# Designing an antibody Fv against Leptospira GroES

The target is the co-chaperonin GroES from Leptospira borgpetersenii serovar Hardjo-bovis.

Target sequence: MASIKPLGDRVLVEPRQEAEEKIGSIFVPDTAKEKPQEGKVVEIGSGKYEDGKLVPLEVKVGDTVLYGKYSGTEIKSEGKEYLIIRESDILAVVKK

Starting Fv, with each chain numbered sequentially: VH: QVQLQQSGAELMKPGASVKISCKATGYTITNHLLAWVKQRPGHGLEWIGEIRLGEGEINYNEKFKGKATFTADTSSNTAYMQLSSLTSEDSAVYYCAREILASPALGYWGQGTTLTVSS VL: DIQMTQTTSSLSASLGDRVTISCRASQDVDNELNWYQQKPDGTVKLLIYYASKLYSGVPSRFSGSGSGTDYSLTISNLEQEDIATYFCQQIYSYPYTFGGGTKLEIK

Predicted complex (target, then binder):
């Protein structure tokens, strides 16, 4: 089975089927366009070059993240729906 | 796999009501927007409205207010559209359709339900 | 309501051709414009969303372009399975209206 590896500052996210109520305990910026969505980080890109230096991503594979609804680009693989999202469109990492 | 399975064709008399079902598999209907679309020959596609069941939001095309009513049964993962006071103008194929992850664009469609209203 | 106009109701082309289907909105829809394919058996599929984004699983010979009020769907290297009716739809404001459709036939 081929895996999908996002490039640059992109993150591959698997959305959760059911949003958790914990959004109310997390600050949601006033600039959020839609109700935030929750998903699991499946893969991450290598990072983004800034002034010739690689800046690695802050999110890690296995993290649960919040992102804006309708963000990113949809990819289907083996009947499952995924999103490729730039790190800048990720609002937060959800702590246990 | 996301699939939407609609109920079968209906033959109805004017003045009656009909309820068309849309059973979802591969996702939970409270997680995504579901739209209803009408297609009559010669009139193309018409957006009837949409339901965001998890948010309790229903948006009807003003043209269909009082004609169409959206409901759902979460225990069976099934959405419904009821059409009331049927006339020959209601004869059409009706689709349910779900949004994609990246947009409210309709990426998953039911097979359509043909409604024929004749006297 | 925003009116969506597909001036060409029927279009004939040959296999391998490049075909462009136009859609005009009665006001600016800010690229909130989708393209759908309906096969003769009634099956409907999403092709393009947000004016130019290719939906997952759609062949790369399909592309969308345009902005403001004027949008286009282009099919390069036309294939037999592309026989269908093509609809645009705006999702900028309720009600989310569709164009009248363009039926594509192979001559």

All structures and binding effects here are computed, and only experiments could confirm them.

## Round 1: Heavy-chain positions 31, 101 and 102

The heavy chain changes from N to D at position 31, L to V at 101 and A to F at 102. In the starting Fv, N31 in CDR-H1 hydrogen-bonds to the backbone of target Q17. In CDR-H3, L101 rests against target P15, E74, E81, Y82 and L83, with a backbone hydrogen bond to E74, while A102 grazes target Y70, S71, G72, E74 and L83.

Due to these changes, the predicted interaction is severely undermined. No reliable binding mode emerges. A phenyl ring may crowd position 102, but any of the three changes could be responsible. The starting Fv remains the working design.

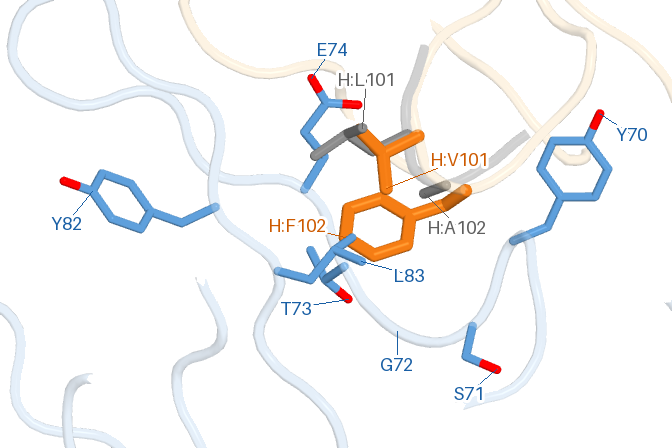
Heavy-chain L to V at 101 and A to F at 102 are overlaid on the earlier pose near target Y70, E74 and L83, with old side chains gray, new ones orange and target residues blue. Dashes in these pictures mark polar contacts in a single prediction; the discussion ignores those that don't recur across predictions.

## Round 2: Heavy-chain positions 101 and 103

Heavy-chain L101, which lies on the patch around target P15 and L83, becomes F, and S becomes R at position 103. The serine only brushes target Y70.

The pair is a large loss for predicted binding and is discarded. The Fv again cannot be placed with confidence. Both replacements add bulk to CDR-H3, so crowding is plausible, though their effects cannot be separated.

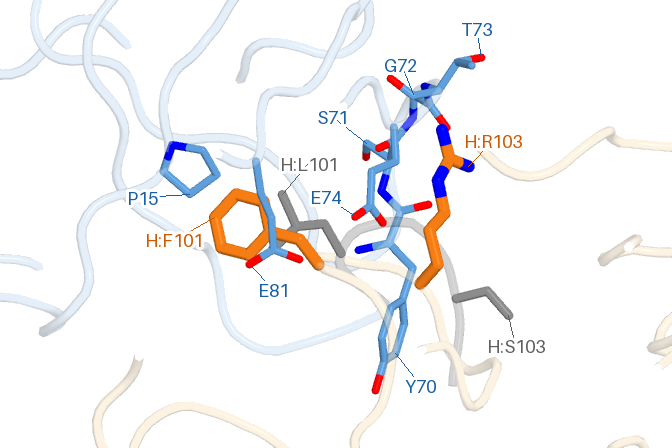
Heavy-chain L to F at 101 and S to R at 103 are overlaid on the earlier pose near target P15, Y70 and E74.

## Round 3: Light-chain position 31

The change is N to D at light-chain position 31, a CDR-L1 residue with no lasting contact with the target.

What happens to predicted binding is that it stays about level. The aspartate also stays clear of the target, which probably explains why its charge matters little. Elsewhere, heavy-chain E55 comes to lie against target K35. The working design is unchanged.

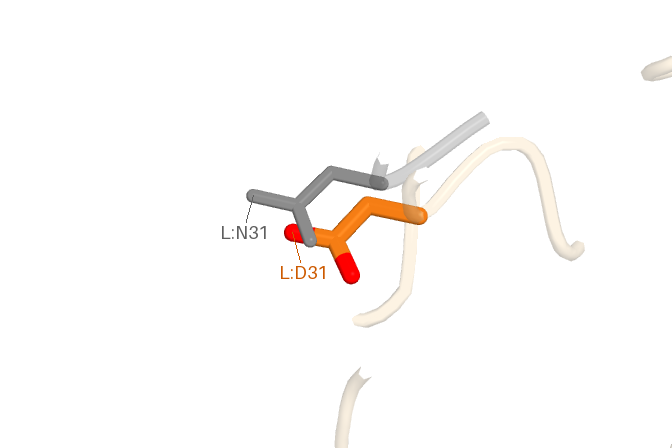
Light-chain N to D at position 31 is shown, with no target residue near enough to draw.

## Round 4: Heavy-chain position 102

Here A changes to V at heavy-chain position 102. The alanine makes only glancing contact with target Y70, S71, G72, E74 and L83.

With valine in place, the binder is predicted to outperform the working design, and replaces it. The new side chain packs against target T73 and E74. Heavy-chain Y108 also gains contact with target K76, while light-chain S56 loses touch with target I75. Valine's additional methyl groups likely fill space that alanine leaves open beside the target strand.

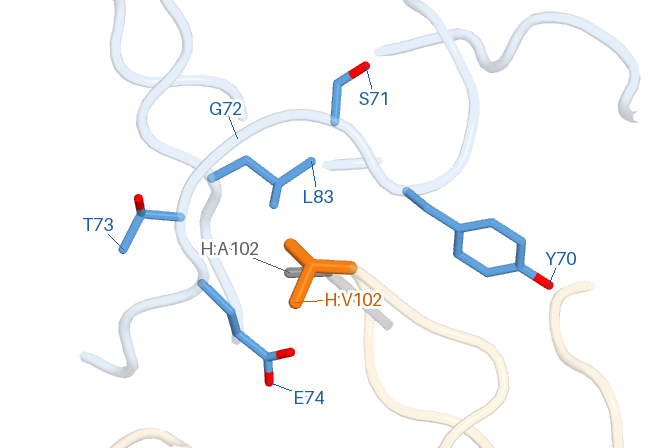
Heavy-chain A to V at position 102 is shown beside target G72, T73 and E74.

## Round 5: Heavy-chain positions 55, 100 and 101

The heavy-chain changes are E to D at position 55, I to L at 100 and L to F at 101. E55 in CDR-H2 grazes target K35, and I100 grazes target Y70 and E74. L101 sits against target P15, E74, E81 and L83.

Basically, this set pushes predicted binding sharply downward, and it is dropped. No dependable pose is found. Phenylalanine at 101 is shared with round 2 and is therefore a suspect, but it is accompanied by other changes both times.

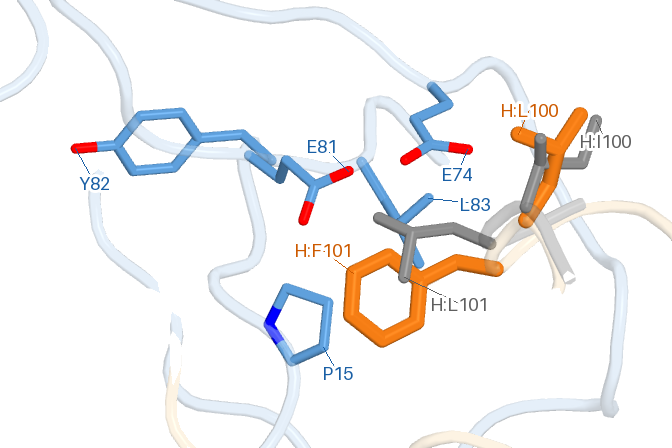
Heavy-chain I to L at 100 and L to F at 101 are shown near target P15, E74, E81 and L83.

## Round 6: Heavy-chain position 99

The change is E to M at heavy-chain position 99. This CDR-H3 glutamate forms a salt bridge with target K69, and both hydrogen-bonds to and leans on target Y70.

In the methionine variant, predicted recognition of the target is far poorer, with no trustworthy pose. Methionine has similar reach but lacks the carboxylate needed to pair with lysine and accept a strong hydrogen bond. Those polar links probably anchor the loop, and the working design keeps E99.

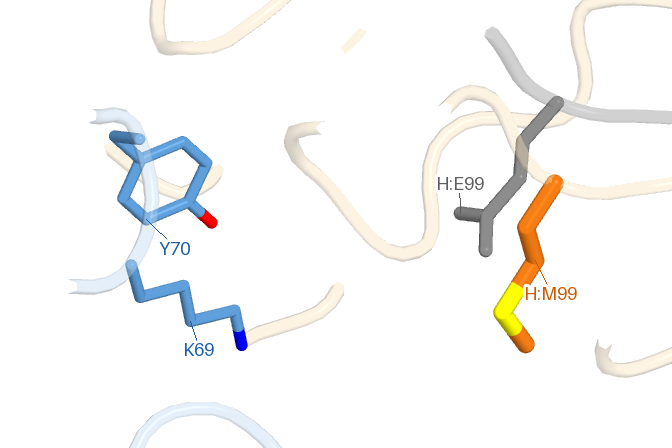
Heavy-chain E to M at position 99 is shown with target K69 and Y70.

## Round 7: Heavy-chain position 28 and light-chain position 31

This round combines T to S at heavy-chain position 28 with N to D at light-chain position 31. The threonine, in CDR-H1, hydrogen-bonds to the backbone of target Q17. The asparagine has no stable target contact.

Due to this pair, the predicted interaction is reinforced, and both changes enter the working design. Heavy-chain S28 makes a backbone-to-backbone hydrogen bond with target Q17 and nestles against target E18 and A19. Light-chain D31 remains out of contact and makes little difference alone in round 3, so serine is the likelier contributor. Losing a methyl group may let the two loops approach more closely.

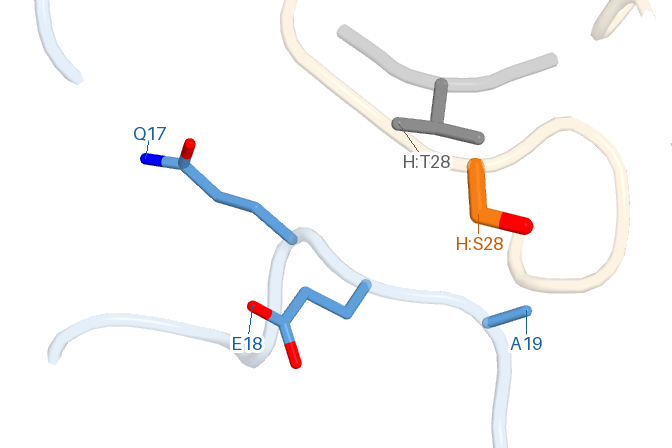
Heavy-chain T to S at position 28 is shown beside target Q17, E18 and A19.

## Round 8: Heavy-chain positions 55 and 101

The heavy chain takes E to Y at position 55 and L to V at 101. E55 touches target K35 but also sits near the similarly charged target E34. L101 covers target P15, E74, E81 and L83 and hydrogen-bonds to E74 through its backbone.

The combination is a major loss for predicted binding and is not kept. The pose shifts. Heavy-chain Y55 lies against target Q17 and K35, and V101 keeps leucine's packing partners but loses the hydrogen bond.

New links appear, including a salt bridge from heavy-chain E57 to target K35 and contacts from heavy-chain V102 and S103 to target Y70. However, heavy-chain S28 lets go of target Q17 and A19, and heavy-chain N31 loses its bond to the backbone of target R16. The new contacts apparently do not repay the lost backbone bonds.

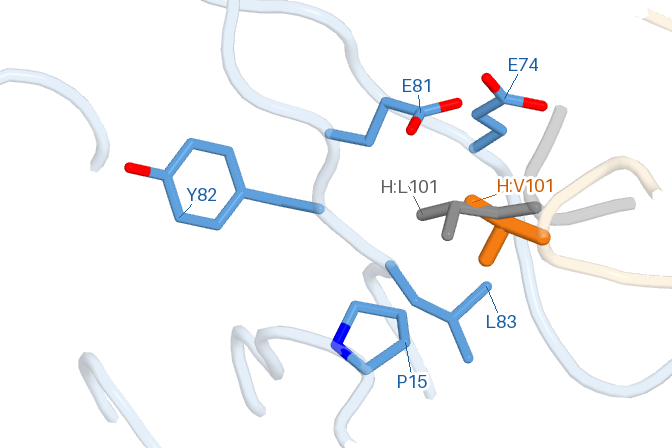
Heavy-chain L to V at position 101 is shown among target P15, E74, E81 and L83.

## Round 9: Heavy-chain positions 99 and 101

The changes are E to I at heavy-chain position 99 and L to Y at 101. The glutamate engages target K69 and Y70, and the leucine occupies the patch between target P15 and E74.

What happens to computed binding is that it falls steeply, so the working design stands. No convincing pose remains. Like methionine in round 6, isoleucine cannot form the salt bridge. That may be enough to explain the result, leaving the tyrosine's share unknown.

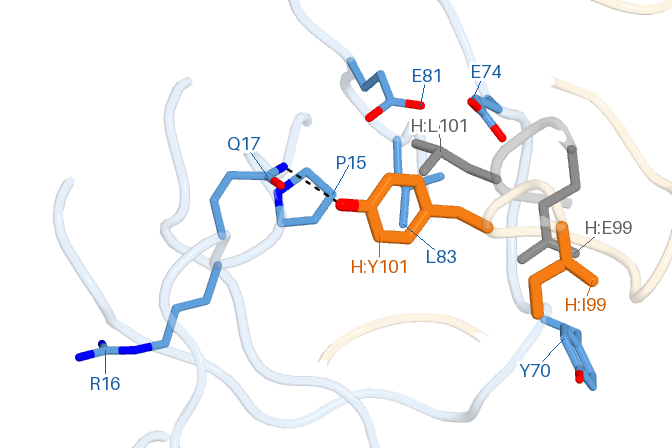
Heavy-chain E to I at 99 and L to Y at 101 are shown near target P15, Q17, Y70 and E74.

## Round 10: Heavy-chain positions 27 and 31

In CDR-H1, Y changes to P at heavy-chain position 27 and N to H at 31. The tyrosine just reaches target Q17, while the asparagine now hydrogen-bonds to the backbone of target R16 and E18.

With these changes in place, the binder is expected to underperform the working design and is set aside. Heavy-chain P27 packs against target Q17, but H31 merely skims target E18, Q37 and K69. Heavy-chain Q1 gains a backbone bond with target G79, and light-chain S56 loses one to target K76. Histidine seems unable to reproduce the bonds of asparagine's amide, although proline may also distort the loop.

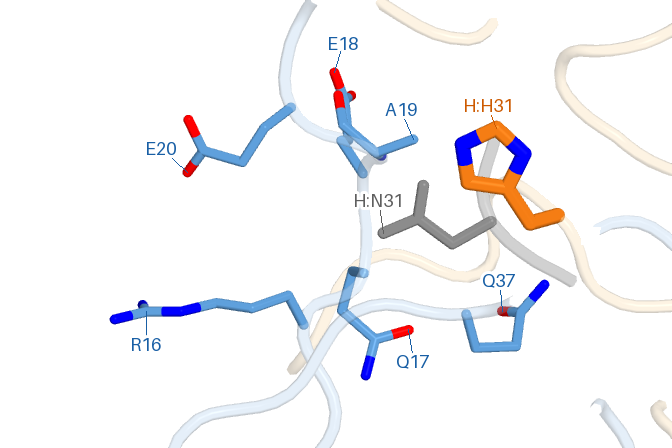
Heavy-chain N to H at position 31 is shown near target R16, Q17, E18 and Q37.

## Round 11: Heavy-chain positions 55, 101 and 108

The heavy-chain changes are E to D at position 55, L to Y at 101 and Y to M at 108. E55 touches target K35 close to E34, and L101 fills its patch around target P15 and L83. Y108 lies against target K76 and E81 and hydrogen-bonds to E81.

Basically, these changes drive predicted binding far downward, and none is retained. Heavy-chain D55 still touches target K35, and Y101 preserves leucine's contacts while adding a hydrogen bond to target Q17. Heavy-chain M108, however, has no persistent target contact. Hydrogen bonds from heavy-chain R52 to target Y70 and from light-chain Y55 to target K76 also disappear. Removing the ring and hydroxyl at 108 is a plausible cause, though it is not tested alone.

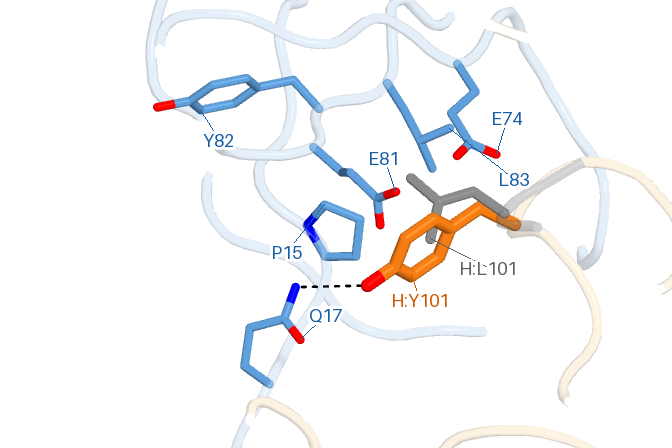
Heavy-chain L to Y at position 101 is shown with target P15, Q17, E74 and E81.

## Round 12: Heavy-chain positions 52 and 53 and light-chain position 96

The heavy chain changes from R to K at position 52 and L to V at 53, and the light chain from Y to R at 96. Heavy-chain R52 in CDR-H2 forms a salt bridge with target E34 and a hydrogen bond to target Y70, but lies near the positive charge of target K69. The other two residues make no regular target contact.

In this variant, predicted recognition of the target is better, and all three changes join the working design. Heavy-chain K52 keeps the salt bridge, gives up the hydrogen bond and no longer sits close to target K69. Reduced repulsion may account for the gain. Heavy-chain V53 and light-chain R96 stay off the target but could influence loop shape, so the credit cannot be assigned.

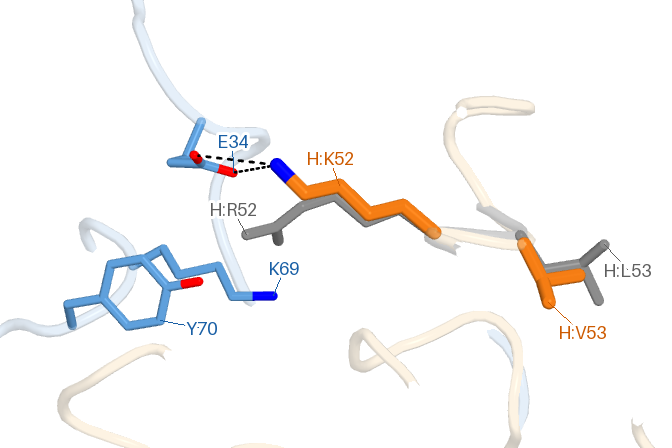
Heavy-chain R to K at 52 and L to V at 53 are shown with target E34, K69 and Y70.

## Round 13: Heavy-chain position 101

The sole change is L to V at heavy-chain position 101. Leucine contacts target P15, E74, E81 and L83, with its backbone bonded to E74.

Due to this change, the predicted interaction is weakened, and leucine stays. Valine preserves the backbone bond and the packing on target E74, E81 and L83, but no longer reaches P15. Light-chain Y55 loses a hydrogen bond to target E74, while light-chain S56 gains packing on target K76. Being one carbon shorter, valine probably leaves the patch underfilled.

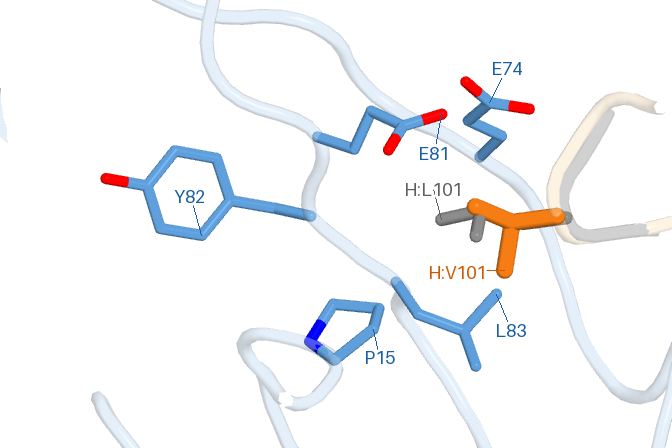
Heavy-chain L to V at position 101 is shown beside target P15, E74, E81 and L83.

## Round 14: Heavy-chain positions 101 and 104

Here L changes to M at heavy-chain position 101 and P to I at 104. The leucine spans target P15, E74, E81 and L83, and the proline rests on target Y70.

The pair is a large loss for modelled binding and is not adopted. Both new residues keep their predecessors' contacts, and heavy-chain N31 even gains a backbone hydrogen bond to target K69, so the contacts do not explain the drop. Both replacements are more flexible, which might make CDR-H3 costlier to hold in its bound shape.

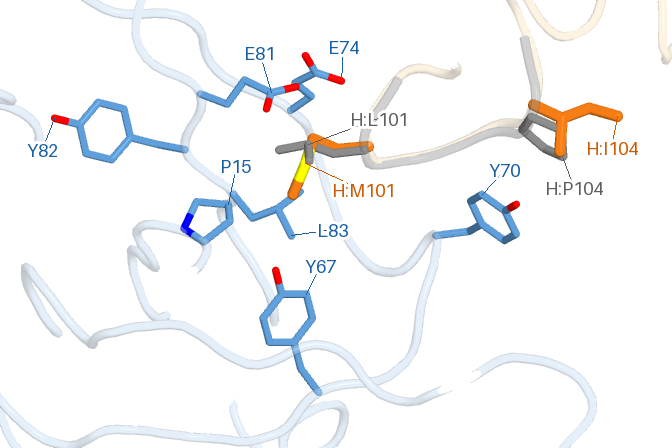
Heavy-chain L to M at 101 and P to I at 104 are shown with target P15, Y70, E74 and L83.

## Round 15: Heavy-chain positions 28, 31 and 101

The heavy-chain changes are S to R at position 28, N to L at 31 and L to Y at 101. S28 holds target Q17, E18 and A19, N31 bonds to the backbone of target R16 and E18, and L101 covers the patch around target P15 and L83.

What happens to predicted binding is that it goes down, leaving the working design as it is. Heavy-chain R28 retains serine's contacts, and Y101 retains leucine's while again bonding to target Q17. Heavy-chain L31 touches target Q17, but its side chain cannot hydrogen-bond. Also lost are the salt bridge from heavy-chain R98 to target E81 and the packing of heavy-chain Q1 on target G79 and Y108 on target K76. The missing polar links probably outweigh the new one, though no single change is isolated.

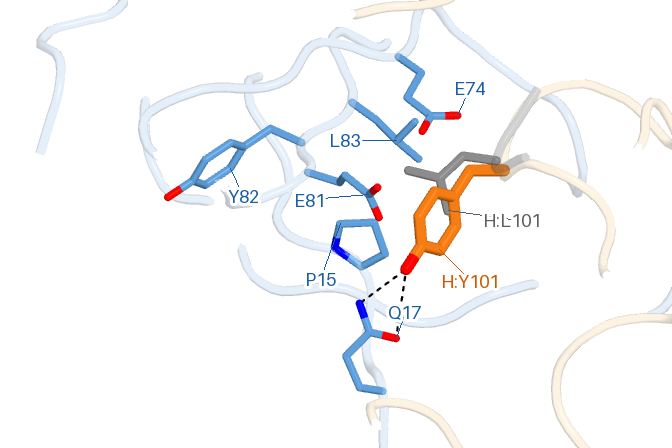
Heavy-chain L to Y at position 101 is shown among target P15, Q17, E81 and L83.

## The resulting design

The best design is the working design from round 12. It has a confidently modelled interface and is predicted to bind far better than the starting Fv. It carries heavy-chain S28, K52, V53 and V102, together with light-chain D31 and R96.

Final sequence: VH: QVQLQQSGAELMKPGASVKISCKATGYSITNHLLAWVKQRPGHGLEWIGEIKVGEGEINYNEKFKGKATFTADTSSNTAYMQLSSLTSEDSAVYYCAREILVSPALGYWGQGTTLTVSS VL: DIQMTQTTSSLSASLGDRVTISCRASQDVDDELNWYQQKPDGTVKLLIYYASKLYSGVPSRFSGSGSGTDYSLTISNLEQEDIATYFCQQIYSYPRTFGGGTKLEIK

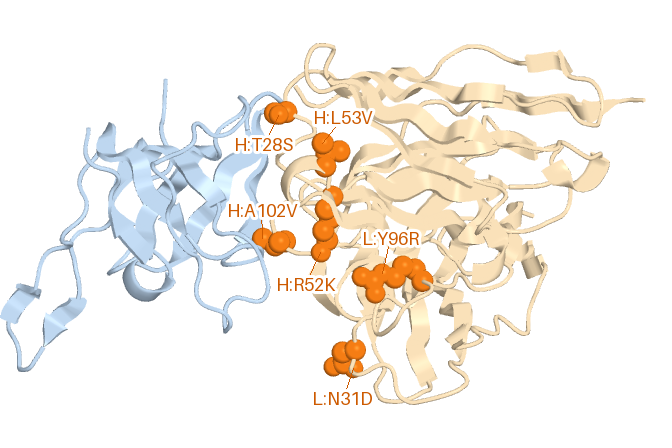
The whole final complex is shown with the target pale blue, the binder pale orange and the side chains that differ from the start as orange spheres.

## What the target wants from a binder

The predictions favor an interface centered on CDR-H3, with the clearest evidence at three heavy-chain positions. Position 99 calls for glutamate to pair with target K69 and Y70. Position 101 suits leucine, which reaches from target P15 to E74 and L83. Position 102 favors valine over alanine against target T73 and E74.

The supporting preferences are less certain because they come from combined changes. On the heavy chain, they are a small serine at 28 and an asparagine amide at 31 for the target's R16 to A19 loop, lysine at 52 for target E34, proline at 104 against target Y70, and tyrosine at 108 for target K76 and E81. Heavy-chain R98 also pairs with target E81, and light-chain Y55 and S56 bond to target K76, but these residues are never varied.

The predictions argue against nonpolar residues at heavy-chain 99, shortening leucine at 101, and trading hydrogen bonds to the target's backbone for looser packing. Methionine and aromatic residues at 101 appear only in combinations with weaker predicted binding, so they warrant caution even when they preserve or add contacts.